The target was Si:dkeyp-80c12.8, from Danio.

Target sequence: MKKLCAVCILVIFTHDLARVSYTVMALKCNLCISKGTSLQCTPSVQTCFGSFDVCTHIQLRPQILGSASIRSCMTRSFCLIYTLNEDVNATCCNTDLCN

Starting antibody Fv, with VH and VL each numbered sequentially: VH: QVQLVQSGAEVKKPGASVKVSCKASGYNFTSYILSWVRQAPGQGLEWMGVIFPGLTPKYAQKLQGRVTMTTDTSTSTAYMELRSLRSDDTAVYYCARDGDPGLDVWGQGTTVTVSS VL: DIQMTQSPSSLSASVGDRVTITCRASEDVQNWLSWYQQKPGKAPKLLIYAASKLHTGVPSRFSGSGSGTDFTLTISSLQPEDFATYYCQQTTLPSTFGQGTKLEIK

Folding the sequences together gives this model.
């Protein structure tokens, strides 16, 4: 099966207008969603594509809104926006499985 | 056409305040962080802080207590106010959109001169 | 706040030379580092983000490398239009810029 032909398809269909990136820059992040009194979950691996080039770990502050956490791929800008939200603890990082 | 247009040059005396505006167009203003950066004459870039509409700004520690950043989403305009001006606040002040790759769109800069 | 130290503060080079500018962070910033070019009287222009990724429209002679605390911007074959000052920025919050490196041609 030619999953790698995403590069070939890009070249064939987008003869290019601008700079064409044929390389798939696949950051891998932990994917884990939990709720309730436990923030534990068994993460799976999420492959990030396009502008989703950051791993995030967002935790609702229990004293404010109860318990929940998310680990996933995210865009840098959205992840930074969460770091500005005082109702959450958010971390953002750019290496495989760093969350 | 993504664009940030800033207010005009200002001359101030020490102890005064200045408020610089930055009007955004060509993109969804409420979806991006906006950064403020200044540059004193002949010096490097200095990060001042960021704002996202509806959230609390984050400031450089050096400026904490003297700076206030705000937005008006009805006009897609950001504001940076610097109070208790000193001569070493003389600089060009930039606003810049913080896109996913980084500060990818910059305003033209606003010169603020603080002199007695 | 994380301090960013660039070196050299200035350098002169000839067209066609390979130029290297370095940036050191006082703390580990992983790959959260951008490089900017600024010409006199103009706003800075983004060149490199995430330490090594080339921004759209930037010539391929520019490249970035490094992670953690030590980062490098390389211009593989210097062109006359590359006369400028270069800044690194660590892009965590609060963010900080390096002091700049002035590149003079010839």
């Amino acid at each position: 099966m030619k999953k790698l032909c995403a590069v070939c398809i890009l070249v064939i269909f987008t003869h290019d207008l601008a700079r064409v990136s044929y390389t798939v820059m696949a950051l891998k992040c932990n994917l884990c969603i939990s709720k309730g009194t436990s923030l534990q979950c068994t993460p799976s691996v999420q492959t990030c594509f396009g502008s989703f080039d950051v791993c995030t770990h967002i935790q609702l502050r229990p004293q404010i809104l109860g318990s929940a956490s998310i680990r996933s791929c995210m865009t840098r800008s959205f992840c930074l926006i969460y770091t500005l939200n005082e109702d959450v603890n958010a971390t953002c990082c750019n290496t495989d499985l760093c969350n | 056409q993504v664009q940030l247009v800033q207010s005009g040059a200002e001359v101030k005396k020490p102890g005064a305040s200045v408020k610089v505006s930055c009007k955004a167009s060509g993109y969804n203003f409420t979806s991006y962080i906006l950064s403020w950066v200044r540059q004193a004459p002949g010096q490097g870039l200095e990060w001042m802080g960021v704002i996202f509409p509806g959230l609390t700004p984050k400031y450089a520690q050096k400026l904490q207590g003297r700076v206030t950043m705000t937005t008006d989403t009805s006009t897609s305009t950001a504001y940076m106010e610097l109070r208790s001006l000193r001569s070493d606040d003389t600089a060009v002040y930039y606003c810049a959109r913080d896109g996913d790759p980084g500060l990818d769109v910059w305003g033209q800069g606003t010169t603020v001169t603080v002199s007695s | 706040d994380i301090q960013m130290t660039q070196s050299p503060s200035s350098l002169s080079a000839s067209v066609g030379d390979r130029v290297t500018i370095t940036c050191r962070a006082s703390e580990d910033v992983q790959n959260w580092l951008s490089w900017y070019q600024q010409k006199p009287g103009k706003a800075p222009k983004l060149l490199i983000y995430a330490a090594s990724k080339l921004h759209t429209g930037v010539p391929s002679r520019f490249s970035g490398s490094g992670s953690g605390t030590d980062f490098t911007l390389t211009i593989s074959s210097l062109q006359p239009e590359d006369f400028a000052t270069y800044y690194c920025q660590q892009t965590t919050l609060p963010s900080t810029f390096g002091q700049g490196t002035k590149l003079e041609i010839k």

All structures and outcomes here were predicted by a model, not measured, and real binding may differ.

## Mutant 1: VH P101

VH P101→A, in CDR-H3, came out ahead of the starting design in the prediction and became the incumbent. Neither proline nor alanine kept a consistent contact with the target, although VL Q30 gained one with target N94. The benefit was presumably indirect, perhaps from freeing the loop of proline's backbone constraint.

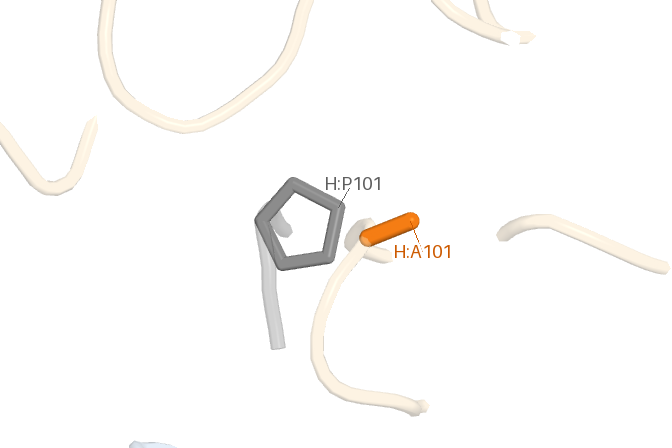
VH P101→A, with the old side chain gray and the new one orange; target residues, blue in close-ups, are too distant to appear here. Dashes in these pictures mark polar contacts in a single prediction; some don't hold up in repeat predictions, and the text doesn't count them.

## Mutant 2: VL Q30

VL Q30→R, in CDR-L1, ranked lower than the incumbent. Arginine still lay against target C93 and N94, but lacked glutamine's hydrogen bond to the N94 backbone. The neutral amide seemed better matched to that backbone than a longer, charged group.

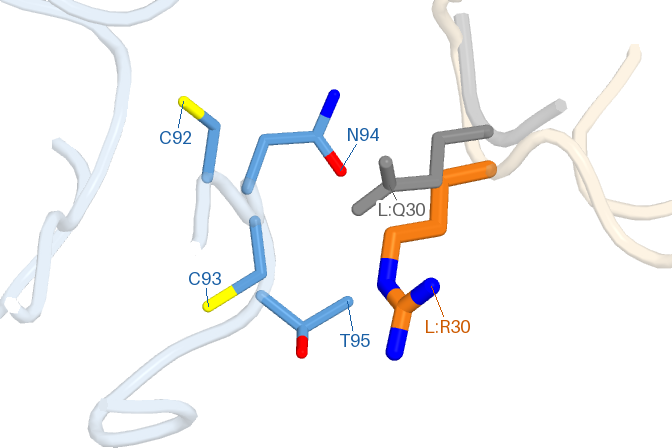
VL Q30→R beside target C92, C93, N94 and T95.

## Mutant 3: VL T91

The CDR-L3 mutation VL T91→I was expected to reduce affinity greatly. Its backbone still bonded to target R76, but threonine's side-chain hydrogen bond gave way to simple packing. VL Q30 also lost its hold on target N94, and VL L93 on target L80. A larger, nonpolar group was probably a poor neighbour for the charged arginine.

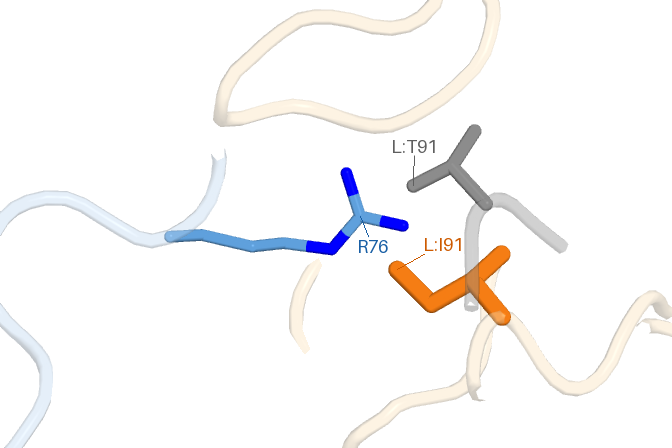
VL T91→I with target R76.

## Mutant 4: VH F52

With VH F52→L in CDR-H2, the design fell far behind in the prediction. Both side chains touched target I81, but VH V50 parted from target L84, and the VH G99 backbone lost its hydrogen bond to target R76. A flat ring may have seated the target helix in a way that branched leucine could not.

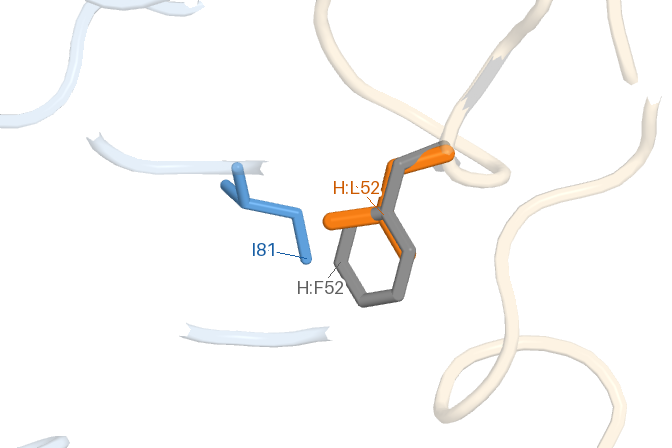
VH F52→L near target I81, with the old binder laid onto the new pose.

## Mutant 5: VH K58

VH K58→W, also in CDR-H2, gave a much poorer predicted binder. Lysine had rested against target L84, whereas the mutant could not be placed reliably on the target. The rigid indole may have been too bulky, but there were no dependable contacts to confirm this.

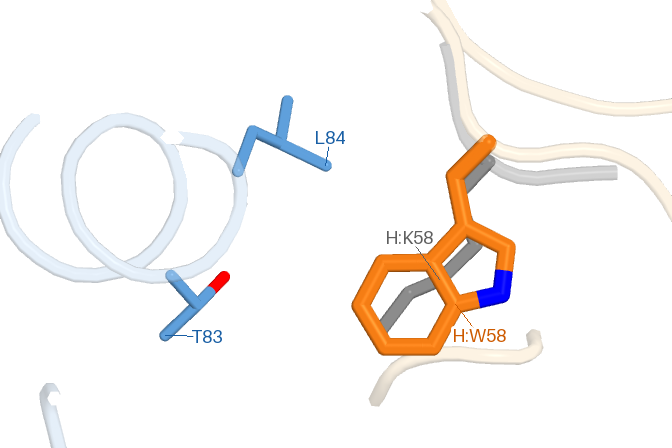
VH K58→W laid onto the earlier design's pose, near target T83 and L84.

## Mutant 6: VH I33 and D100

Together, VH I33→V in CDR-H1 and VH D100→S in CDR-H3 ranked far lower. Isoleucine had covered target L80, I81 and L84, while aspartate had touched target T75 and bonded to the S77 backbone. The mutant's binding arrangement was uncertain, and either the shorter hydrophobic group or the missing charge could have contributed.

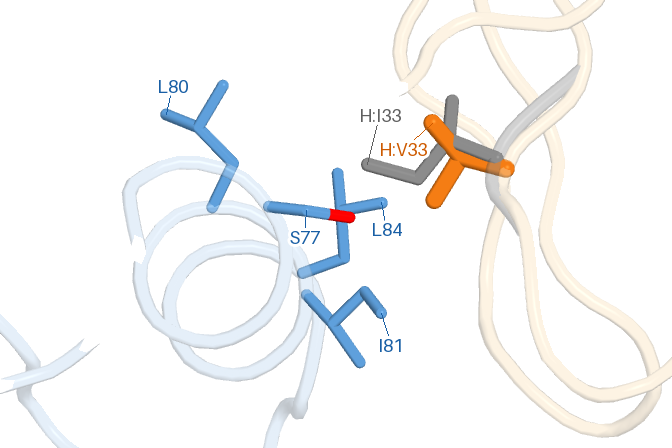
VH I33→V laid onto the earlier design's pose, among target S77, L80, I81 and L84.

## Mutant 7: VH D100 and VL T91

Pairing VH D100→H with VL T91→I was expected to reduce affinity sharply. Histidine lay against target S51 and D53, without aspartate's bond to S77, and isoleucine met target R76 with no hydrogen bond at all. The VL K53 salt bridge to target D53 and the VH T56 bond to target E86 also disappeared. Since VL T91→I had fared badly alone, histidine's share was unclear.

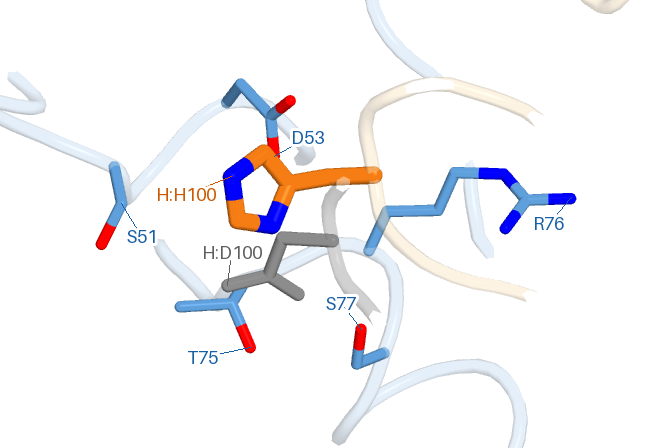
VH D100→H with target S51, D53, T75, R76 and S77.

## Mutant 8: VH F52 and VL W32

VH F52→H and the CDR-L1 mutation VL W32→F produced a better predicted binder, and both were carried forward. Histidine kept a flat ring against target I81. Phenylalanine retained tryptophan's contacts with target V54 and C92 but exchanged R76 and L80 for C93 and N94, suggesting that the smaller ring settled differently.

Among other shifts, VH Y32 reached target S77 and VH L55 reached target I81, while VH I33 left target L84. Neither mutation was tested alone, so the credit could not be divided.

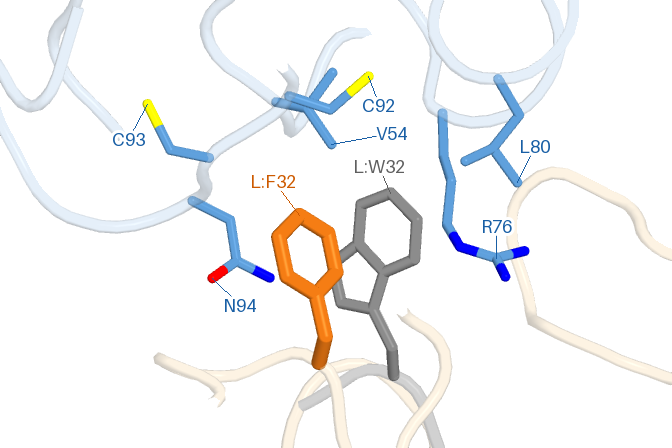
VL W32→F among target V54, R76, L80, C92, C93 and N94.

## Mutant 9: VH L55

In CDR-H2, VH L55→F ranked lower than the new incumbent. Phenylalanine met target I81, L84 and N85 just as leucine had, but VH V50 lost contact with target L84. The extra bulk may have disturbed the neighbouring fit.

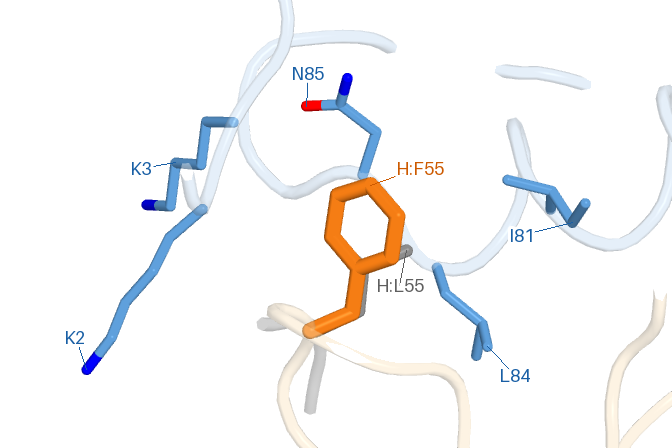
VH L55→F with target residues including I81, L84 and N85.

## Mutant 10: VL Q30 and L93

The prediction put VL Q30→V with VL L93→M far behind. Valine touched only target T95 and had no amide to bond to the N94 backbone. Methionine, in CDR-L3, merely grazed target L80, where leucine had packed. Backbone hydrogen bonds from VH D100 and VL N31 were lost too, as was the VL K53 salt bridge. Either mutation could have driven this loosening.

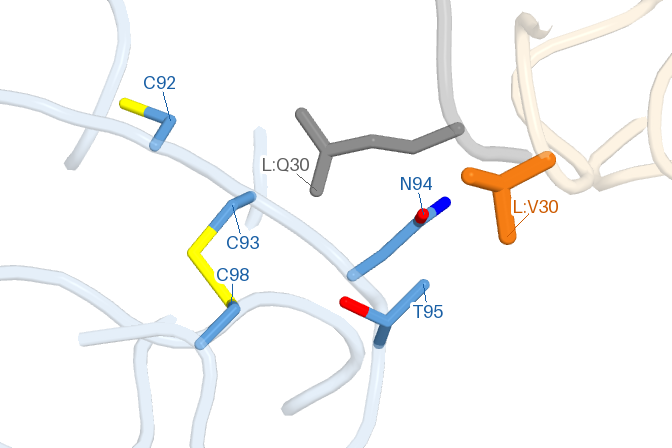
VL Q30→V near target C92, C93, N94, T95 and C98.

## Mutant 11: VH S31 and I33

Two CDR-H1 mutations, VH S31→Y and I33→L, left predicted affinity about the same and were not kept. Tyrosine, like serine, only brushed target S77, F78 and I81. Leucine added target S77 and L84 to the contacts with L80 and I81, but VH Y32 and V50 lost those same two partners, so gains and losses may have cancelled.

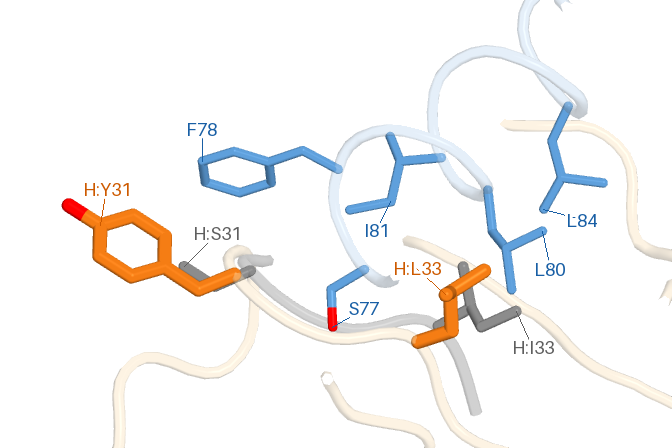
VH I33→L and S31→Y beside target S77, F78, L80, I81 and L84.

## Mutant 12: VH D100

The charge reversal VH D100→K made a far poorer predicted binder. Aspartate had touched target S51 and hydrogen-bonded to both the backbone and side chain of S77. Lysine instead lay against target D53, which lost its salt bridge to VL K53. A short hydrogen-bond acceptor appeared to suit this end of the target helix, a role lysine could not fill.

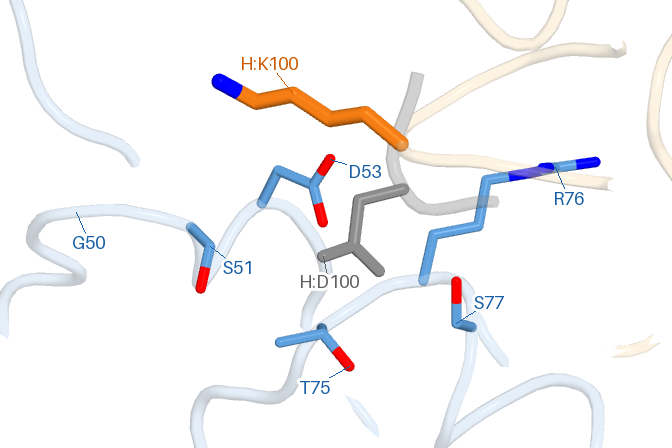
VH D100→K with target residues including S51, D53 and S77.

## Mutant 13: VL N31

VL N31→Y, in CDR-L1, was expected to enhance affinity, and this mutant became the incumbent. Its backbone kept a hydrogen bond to target N94. The side chain traded asparagine's bond to the N94 backbone for packing against target N94 and T95, suggesting that the ring's broad surface was worth more here.

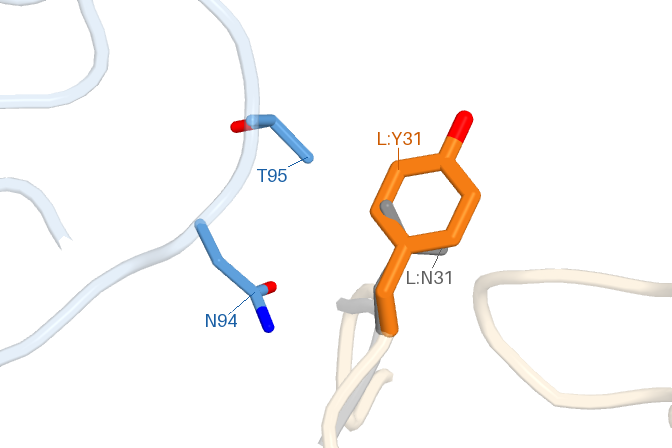
VL N31→Y beside target N94 and T95.

## Mutant 14: VH L55 and G102

VH L55→I combined with the CDR-H3 mutation VH G102→E came out behind in the prediction. Isoleucine kept target L84 and N85 but lost I81, while glutamate leaned on target R76, which glycine had scarcely reached. Branching nearer the backbone may have spoiled the fit at VH 55, although that mutation was not isolated.

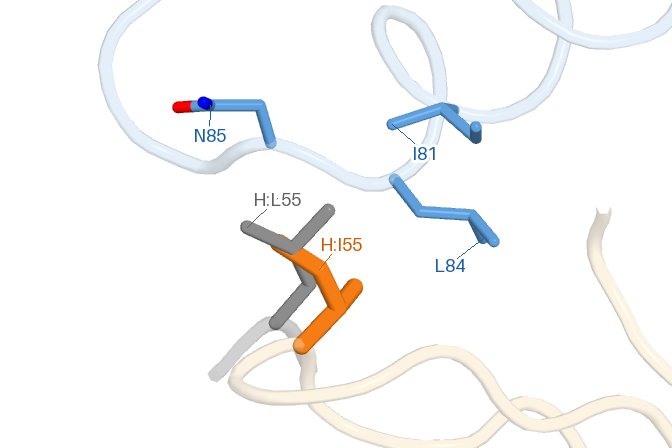
VH L55→I with target I81, L84 and N85.

## Mutant 15: VH L55 and VL Y31

A mutant carrying VH L55→P and VL Y31→L ranked lower. Proline held only target L84, giving up I81 and N85. The new leucine preserved the backbone bond and packing with target N94 but missed T95. Reduced coverage at either site could have accounted for the decline.

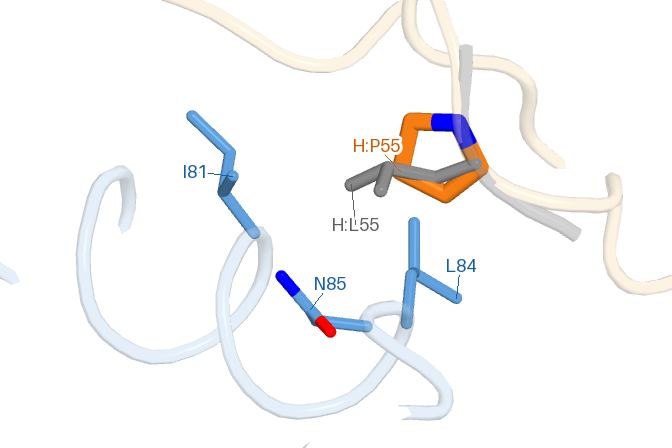
VH L55→P near target I81, L84 and N85.

## Mutant 16: VH G102

VH G102→D ranked about level with the incumbent, which stayed in place. Aspartate formed a salt bridge with target R76, while VH Y32 slipped away from target S77. The new ion pair may only have repaid the cost of removing water from the added charge.

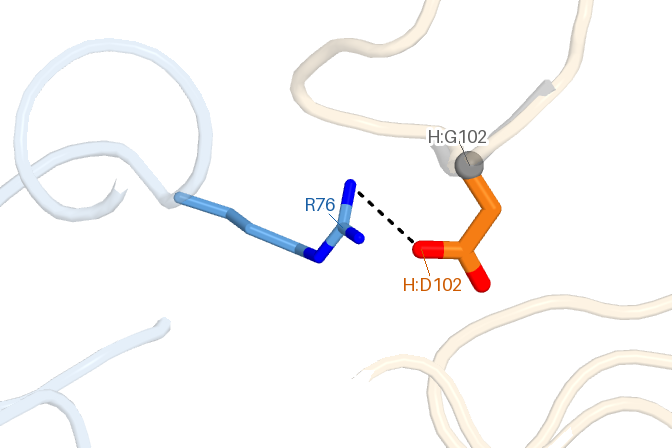
VH G102→D with target R76.

## Mutant 17: VH G99

A large reduction in affinity was predicted for VH G99→L in CDR-H3. The backbone bond to target R76 survived, and VL F32 gained contact with that arginine, but VH D100 left target S51 and VL K53 lost its bridge to target D53. Glycine's small size or flexibility probably helped the loop fit.

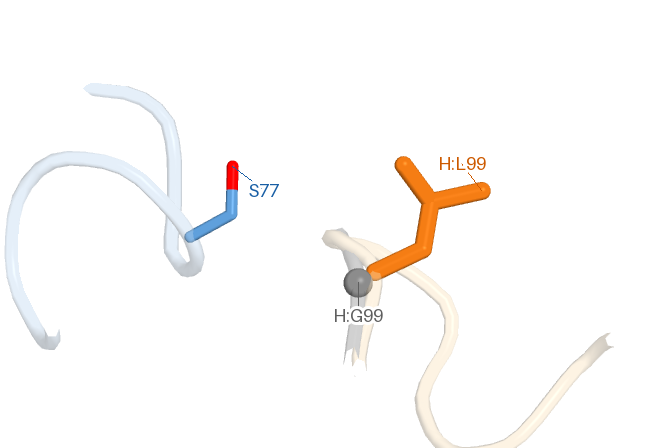
VH G99→L beside target S77.

## Mutant 18: VL T91

VL T91→S made little difference to the prediction and was not adopted. Serine kept the backbone hydrogen bond to target R76. Set beside the isoleucine result, this suggested that a small, polar side chain mattered and threonine's methyl group was dispensable.

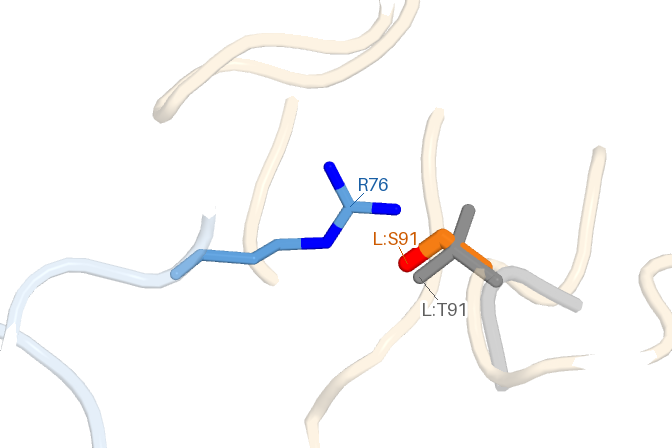
VL T91→S with target R76.

## What the predictions favored

The best design was mutant 13, which carried VH P101→A, VH F52→H, VL N31→Y and VL W32→F. It ranked far higher than the starting design, and its interface was modelled with confidence.

Final sequences: VH: QVQLVQSGAEVKKPGASVKVSCKASGYNFTSYILSWVRQAPGQGLEWMGVIHPGLTPKYAQKLQGRVTMTTDTSTSTAYMELRSLRSDDTAVYYCARDGDAGLDVWGQGTTVTVSS VL: DIQMTQSPSSLSASVGDRVTITCRASEDVQYFLSWYQQKPGKAPKLLIYAASKLHTGVPSRFSGSGSGTDFTLTISSLQPEDFATYYCQQTTLPSTFGQGTKLEIK

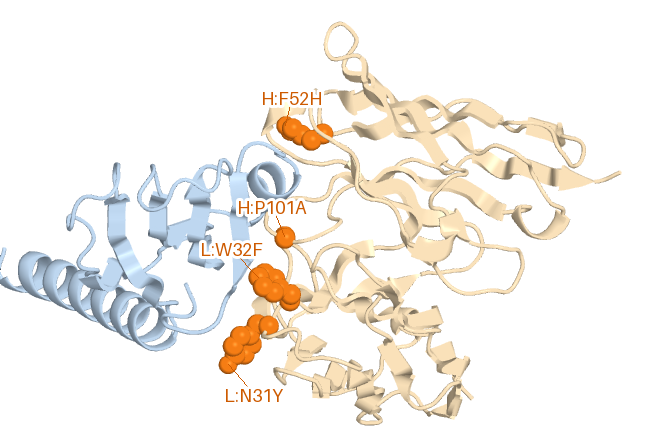
The final complex, with the target pale blue, the binder pale orange and side chains that differ from the start as orange spheres.

The predictions favored a compact polar centre around target R76 and S77. VH D98 formed a salt bridge to the arginine, the backbones of VH G99 and VL T91 bonded to it, and VH D100 held the serine. This centre fared best with glycine at VH 99, aspartate at VH 100, alanine rather than proline at VH 101, and threonine or serine at VL 91.

The hydrophobic helix face of target L80, I81 and L84 was best served by isoleucine or leucine at VH 33, leucines at VH 55 and VL 93, and a flat ring at VH 52. Along target C92 to T95, the preferred residues were glutamine at VL 30, tyrosine at VL 31 and phenylalanine at VL 32, the last tested only alongside VH H52.

The predictions disfavored added bulk at VH 55, 58 and 99 and at VL 91, and positive charge at VH 100 or VL 30. Several of the steepest declines also broke the salt bridge from VL K53 to target D53 without mutating it, so preserving the surrounding contacts appeared to matter as much as making new ones.